Tuning a nanobody against a bacterial archease domain-containing protein

The target is an archease domain-containing protein from bacteria: MKRYTEFEHTADIGVDIYGRTRAELFQNAGYALFNSMINVVAITPIVVRTVKINSEDSELLLMNWLRELLYLFSIHQEVYAEFTIDTLRADALEATIKGEPLDLEKHQFHTEIKAITYHQFSVTHKHGRWKARVIFDV

The starting binder is a nanobody, numbered sequentially along its chain: QVQLQESGGGLVQPGGSLRLSCAASGSTFSSLIMGWYRQAPGKQRELVAAIFPRGRTGYADSVKGRFTISRDNAKNTVYLQMNSLKPEDTAVYYCTAKYFGSLGTYWGQGTQVTVSS

All structures and binding outcomes here are computed predictions, not experimental measurements.

The first variant carries Gly35→Ile in the binder's CDR1 loop and Arg56→Tyr in CDR2. It is predicted to perform on a par with the starting design, which serves as the baseline. Gly35 only grazes target Leu104, whereas isoleucine packs against it. Arg56 lies against target Phe73 and hydrogen-bonds to Ser74 and the Ile113 backbone. Tyrosine instead covers target Phe73, Ser74 and Leu102, with hydrogen bonds to Phe73 and Glu112. Elsewhere, binder Arg54 gains a salt bridge to target Asp137, but binder Ile33 leaves target Leu104 and Phe109. The gains and losses may cancel, and neither mutation is carried forward.

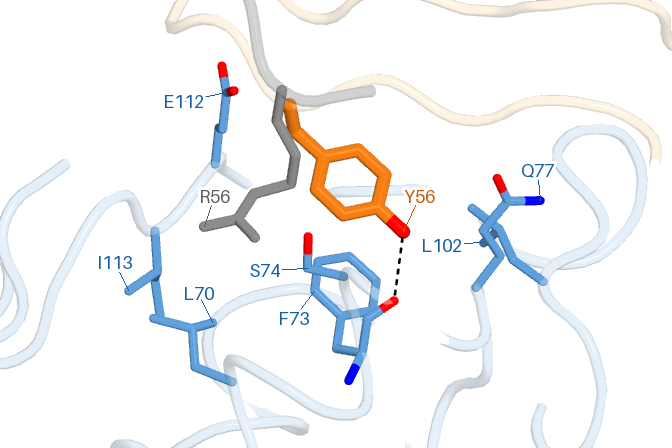
Arg56→Tyr near target Phe73, Ser74 and Leu102, with the old side chain in gray, the new one in orange and target residues in blue. Each close-up shows one of several predicted models, with close polar atoms joined by dashes; the text counts only contacts that most of the models share.

Phe52→Val in CDR2 is evaluated with Phe100→Glu in CDR3, and the prediction is strongly unfavorable. In the baseline, both rings rest on target Phe109 and Glu112, and binder Phe100 also covers target His110 and Thr111. The variant has no reliable bound structure, so the cause must be inferred. Valine offers much less packing surface, and glutamate would put a negative charge near target Glu112. The baseline stands.

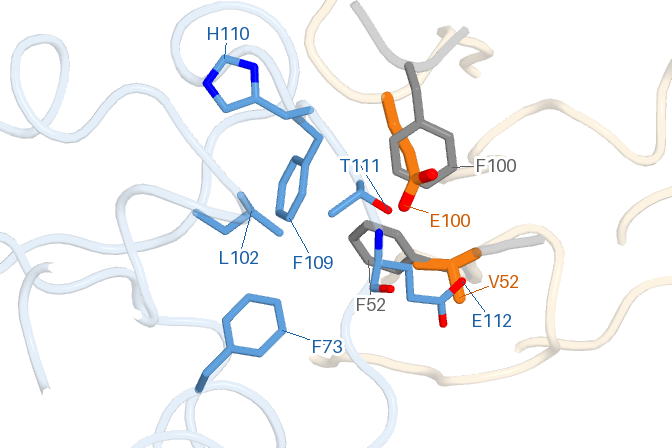
Phe52→Val and Phe100→Glu, laid onto the baseline pose beside target Phe109, His110, Thr111 and Glu112.

After Ile33→His in CDR1 and Phe52→Tyr, predicted binding is far worse than that of the baseline. Binder Ile33 normally touches target Leu104 and Phe109, sharing the latter with binder Phe52. Both replacements bring polar groups to this hydrophobic patch, where they might lose water without finding a hydrogen-bond partner. The variant cannot be placed on the target with confidence and is dropped.

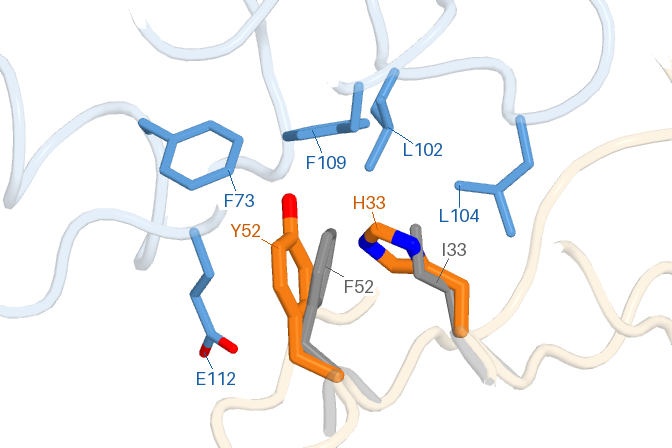
Ile33→His and Phe52→Tyr, laid onto the baseline pose near target Leu104, Phe109 and Glu112.

The computed effect of Pro53→Tyr with Phe100→Leu is to reduce binding sharply. Binder Pro53, in CDR2, only brushes target Glu112, but its rigid ring may shape the loop that presents its two neighbors. Leucine remains hydrophobic but lacks the flat face that Phe100 lays along target residues 109 to 112. No dependable complex emerges to separate these explanations, and both mutations are discarded.

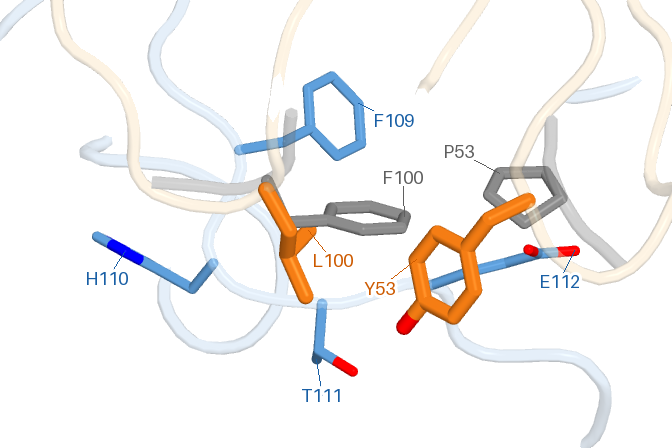
Pro53→Tyr and Phe100→Leu, with target Phe109, His110, Thr111 and Glu112.

Versus the baseline, the variant with Ile33→Asn and Phe52→Leu is expected to be a much weaker binder. Asparagine puts a polar amide where isoleucine meets target Leu104 and Phe109, and leucine removes an aromatic partner of that same Phe109. The new contacts are too uncertain to describe, but poorer hydrophobic packing is a plausible cause. The baseline is unchanged.

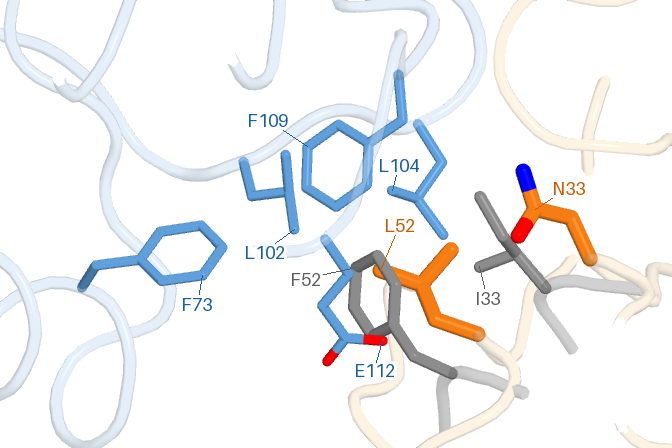
Ile33→Asn and Phe52→Leu, with target Leu104, Phe109 and Glu112.

The next variant combines Ile33→Leu and Phe52→His. It is predicted to bind far more weakly than the baseline and is set aside. Leucine preserves the hydrocarbon facing target Leu104 and Phe109, though with different branching. Histidine preserves a ring beside target Phe109 and Glu112, though a smaller and more polar one. The lack of a convincing bound arrangement suggests that rough resemblance is not enough at one or both positions.

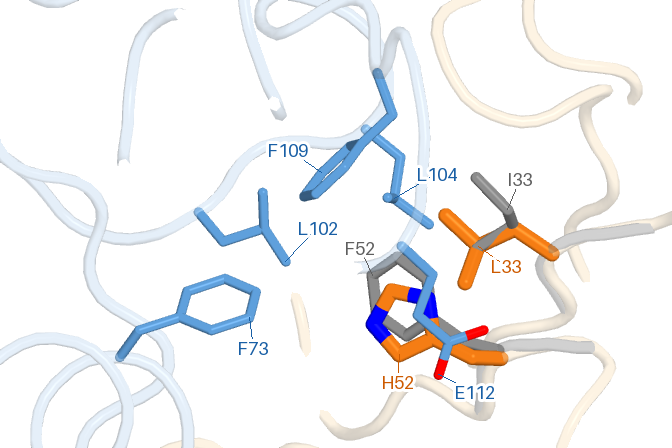
Ile33→Leu and Phe52→His, superimposed on the baseline pose near target Leu104, Phe109 and Glu112.

With Thr96→Ile and Gly101→Val, both in CDR3, the binder is predicted to perform far worse than the baseline. Thr96 has only marginal contact with target Leu104. Gly101, however, uses its backbone to hydrogen-bond to target Gln108 and to the main chain of Phe109. A branched side chain could obstruct this close approach or alter the turn of the loop. The variant finds no well-defined position on the target and is not kept.

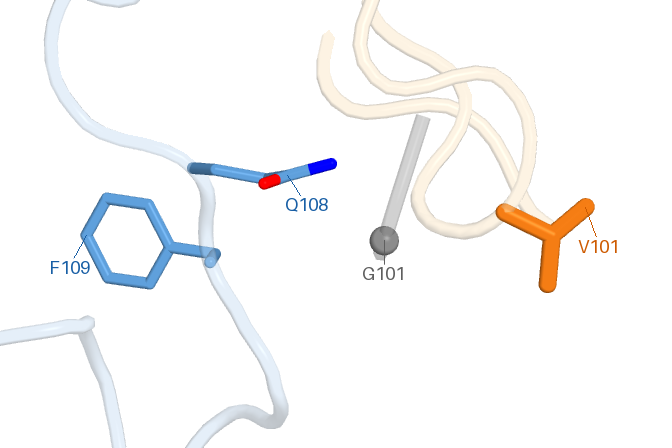
Gly101→Val, laid onto the baseline pose beside target Gln108 and Phe109.

Phe52→Tyr is evaluated with Tyr59→Phe, also in CDR2, and the computed verdict is strongly unfavorable. Binder Tyr59 bonds to target Gln77 through its backbone, which phenylalanine should also be able to do. Suspicion therefore falls on the hydroxyl added at position 52, near target Phe109 and Glu112, although a double mutant without a trustworthy structure cannot settle the matter. Neither mutation is retained.

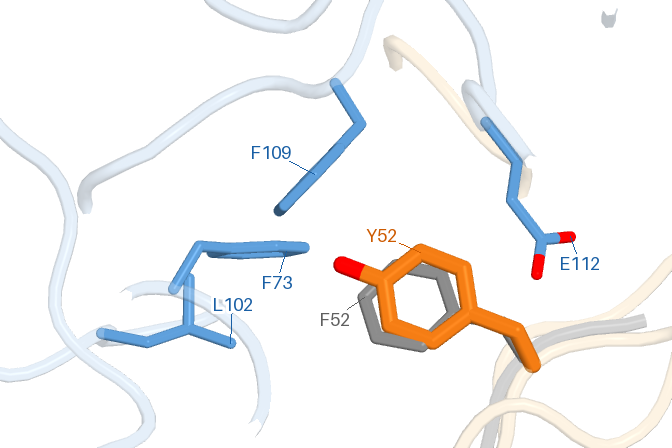
Phe52→Tyr, superimposed on the baseline pose among target Phe73, Leu102, Phe109 and Glu112.

After Gly58→Asp in CDR2 and Phe100→Val, predicted binding is about level with that of the baseline. The binder, however, sits differently. Position 58 moves from light contact with target Ser74 and Gln77 to light contact with Ile75 and His76. Val100 packs against target Leu70 and Tyr71 instead of the loop around Phe109. The tie therefore does not show that valine can do the job of phenylalanine, and the starting design remains the baseline.

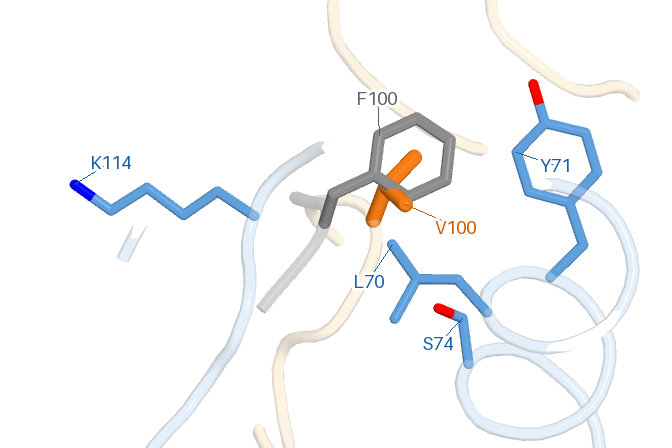
Phe100→Val, with the baseline binder laid onto the variant's pose near target Leu70, Tyr71, Ser74 and Lys114.

The computed effect of Gly58→Pro, together with Thr105→Gln in CDR3, is to boost binding. Proline packs against target Ser74 and Gln77, which glycine merely skims, and it may also stiffen the backbone. Glutamine reaches farther than threonine, turning slight contact with target Leu104 and Glu105 into packing and adding a hydrogen bond to Glu105. Binder Phe52 also gains contact with target Phe73, and binder Arg54 forms a salt bridge with target Asp137, while binder Tyr59 and Phe100 release target Gln77 and His110, respectively. Both mutations plausibly fill underused space, and the pair is carried forward as the new baseline.

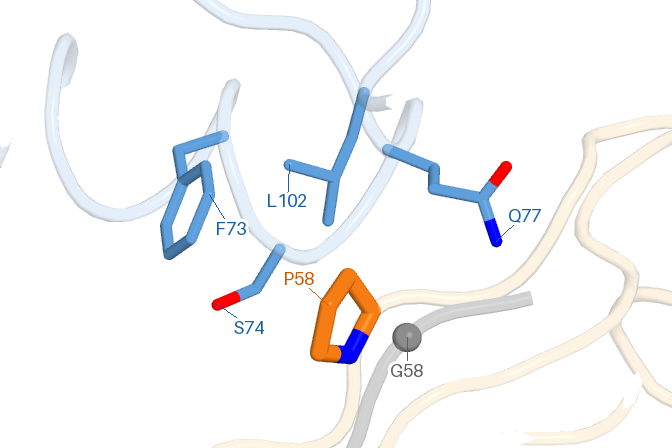
Gly58→Pro, with target Phe73, Ser74, Gln77 and Leu102.

Versus this baseline, the CDR3 variant with Ser102→Gly and Leu103→Phe is expected to be much the weaker binder. Binder Ser102 lightly touches target Gln108, and binder Leu103 packs against it. Glycine may loosen the loop next to binder Gly101, or the larger ring may fit poorly. No credible complex is available to decide between them, and the pair is rejected.

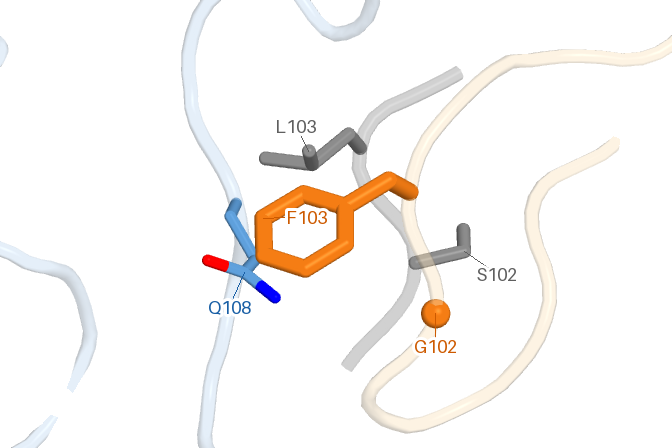
Ser102→Gly and Leu103→Phe, laid onto the baseline pose beside target Gln108.

Another variant combines Arg56→Tyr with Lys98→Asn in CDR3. It is predicted to bind more strongly than the baseline. In that baseline, Arg56 packs against target Leu70, Phe73 and Ser74 and hydrogen-bonds to Ser74, Glu112, Ile113 and Lys114. Tyrosine concentrates on target Phe73 and Ser74, packing against both and bonding to their backbone. Asn98 keeps lysine's hydrogen bond to the backbone of target Leu104 but gives up its packing.

In the binder's framework, Tyr37 now packs against target Glu105 and Arg45 forms a salt bridge with it, while binder Leu47 withdraws from target Gln77 and Leu102. The gain could come from the ring's fit against the target helix or from these wider shifts, and neither mutation can be credited alone. Both enter the baseline.

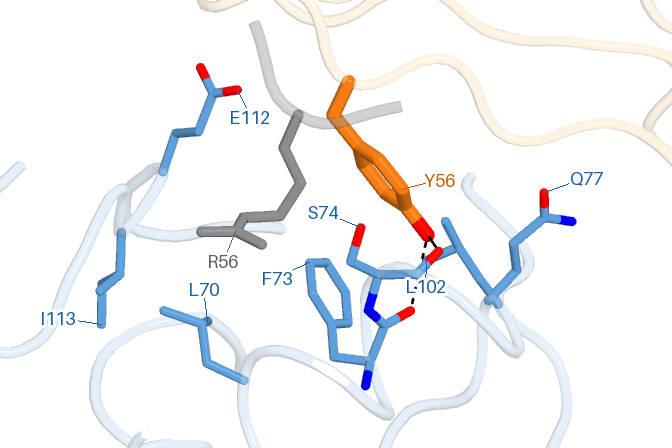
Arg56→Tyr, with target Leu70, Phe73, Ser74, Glu112 and Ile113.

The form carrying Phe100→Leu and Gly101→Ile is predicted to perform far worse than the updated baseline. It removes the ring that spans target residues 109 to 112 and adds bulk where the binder's backbone pairs with that of target Phe109. Its binding geometry is unresolved, but either change could disturb the close fit of CDR3. Neither is kept.

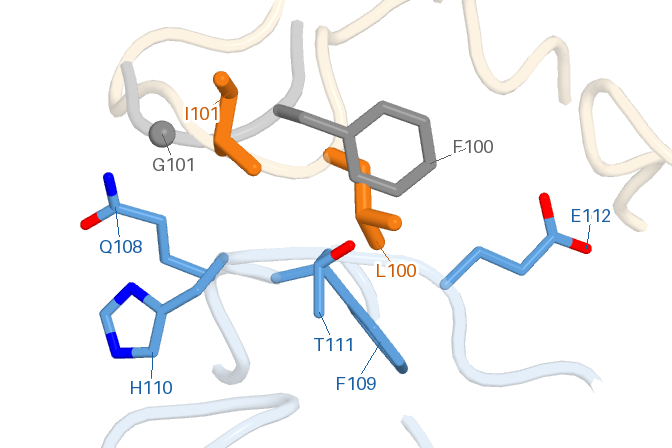
Phe100→Leu and Gly101→Ile, superimposed on the baseline pose along target Gln108 to Glu112.

Phe52→Leu is evaluated with Pro53→Ser, and the prediction is strongly unfavorable. The original ring packs against target Phe109 and Glu112, while the proline hardly reaches Glu112. With no reliable placement of the variant, one can only infer a loss of aromatic packing, a more flexible CDR2, or both. The baseline holds.

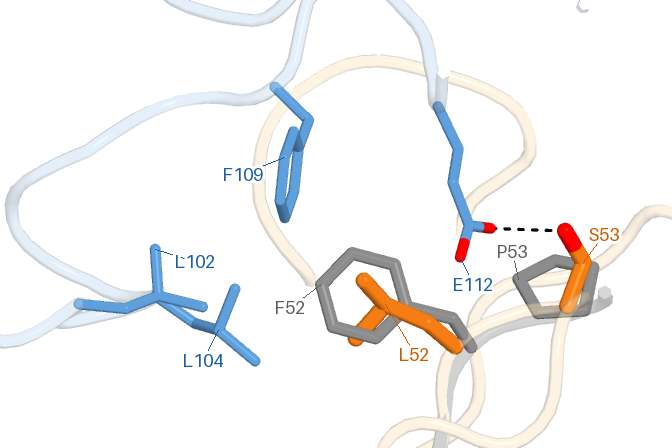
Phe52→Leu and Pro53→Ser, with target Leu102, Leu104, Phe109 and Glu112.

After Gly35→Ile and the reversion Asn98→Lys, predicted binding is better than that of the baseline. Gly35 has no consistent contact, whereas isoleucine supplies a hydrophobic partner for target Leu104. Position 98 bonds to the backbone of that leucine with either side chain. Binder Phe52 now reaches target Leu104 too, and binder Arg54 gains a salt bridge with target Asp137 and packing against Val138. In exchange, binder Ile33 leaves target Leu104 and Phe109, and binder Tyr37 loses its hydrogen bond to target Asp103. Repacking around Leu104 is a reasonable explanation, although the restored lysine may contribute. Both mutations are kept.

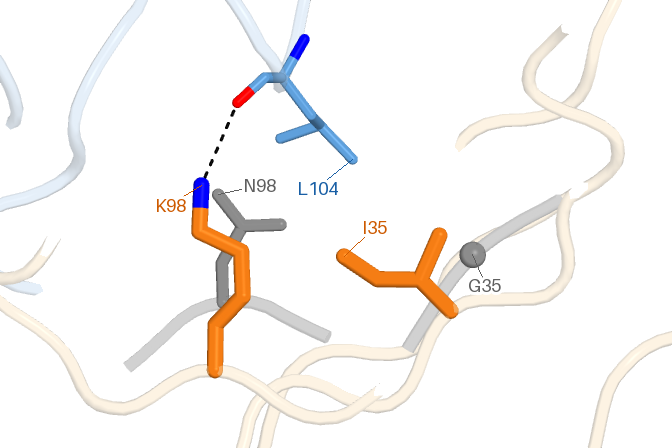
Gly35→Ile and Asn98→Lys, with target Leu104.

This variant is the best design overall, and its sequence is: QVQLQESGGGLVQPGGSLRLSCAASGSTFSSLIMIWYRQAPGKQRELVAAIFPRGYTPYADSVKGRFTISRDNAKNTVYLQMNSLKPEDTAVYYCTAKYFGSLGQYWGQGTQVTVSS

It differs from the start by Gly35→Ile, Arg56→Tyr, Gly58→Pro and Thr105→Gln. It is predicted to bind far better, and its interface is modelled with confidence. The first two mutations make little predicted difference in the starting design, yet together they improve on the design that carries the other two. The value of a mutation thus appears to depend on its background.

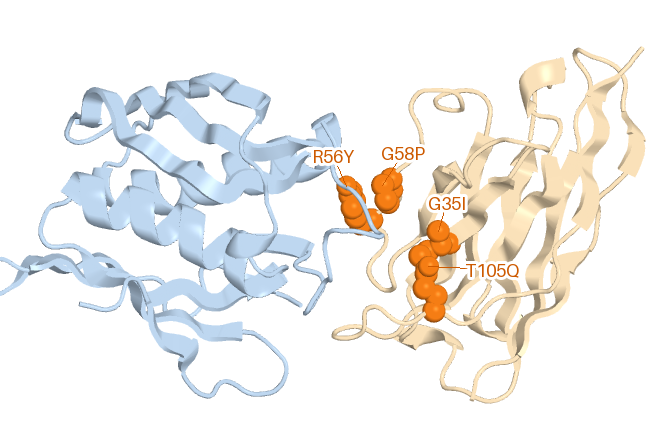
The whole final complex, with the target in pale blue, the binder in pale orange and the side chains that differ from the start as orange spheres.

Against this target, the predictions favor a binder that covers the loop around Phe109 with aromatic rings and pairs with its backbone. Binder Phe52 and Phe100 supply the rings, and Gly101 allows the close approach. Around this core, they favor hydrophobic Ile35 against target Leu104, aromatic Tyr56 against target Phe73, Ser74 and Leu102, and compact Pro58 against target Gln77 and Leu102. Binder Gln105 arrives with that proline but is not among the final contacts, so its own role is uncertain. Polar anchors complete the site: binder Arg54 and Arg45 pair with target Asp137 and Glu105, respectively, and a hydrogen-bond donor at binder position 98 holds the backbone of target Leu104.

The predictions argue against replacing binder Phe52, even with another ring, against smaller or charged residues at position 100, and against branched side chains at 101. They also suggest caution at binder Ile33, Pro53, Ser102 and Leu103. Each of these warnings rests on paired mutations. What the predictions favor overall is to preserve the aromatic core and its loop geometry while adding packing where small residues fall short of the target.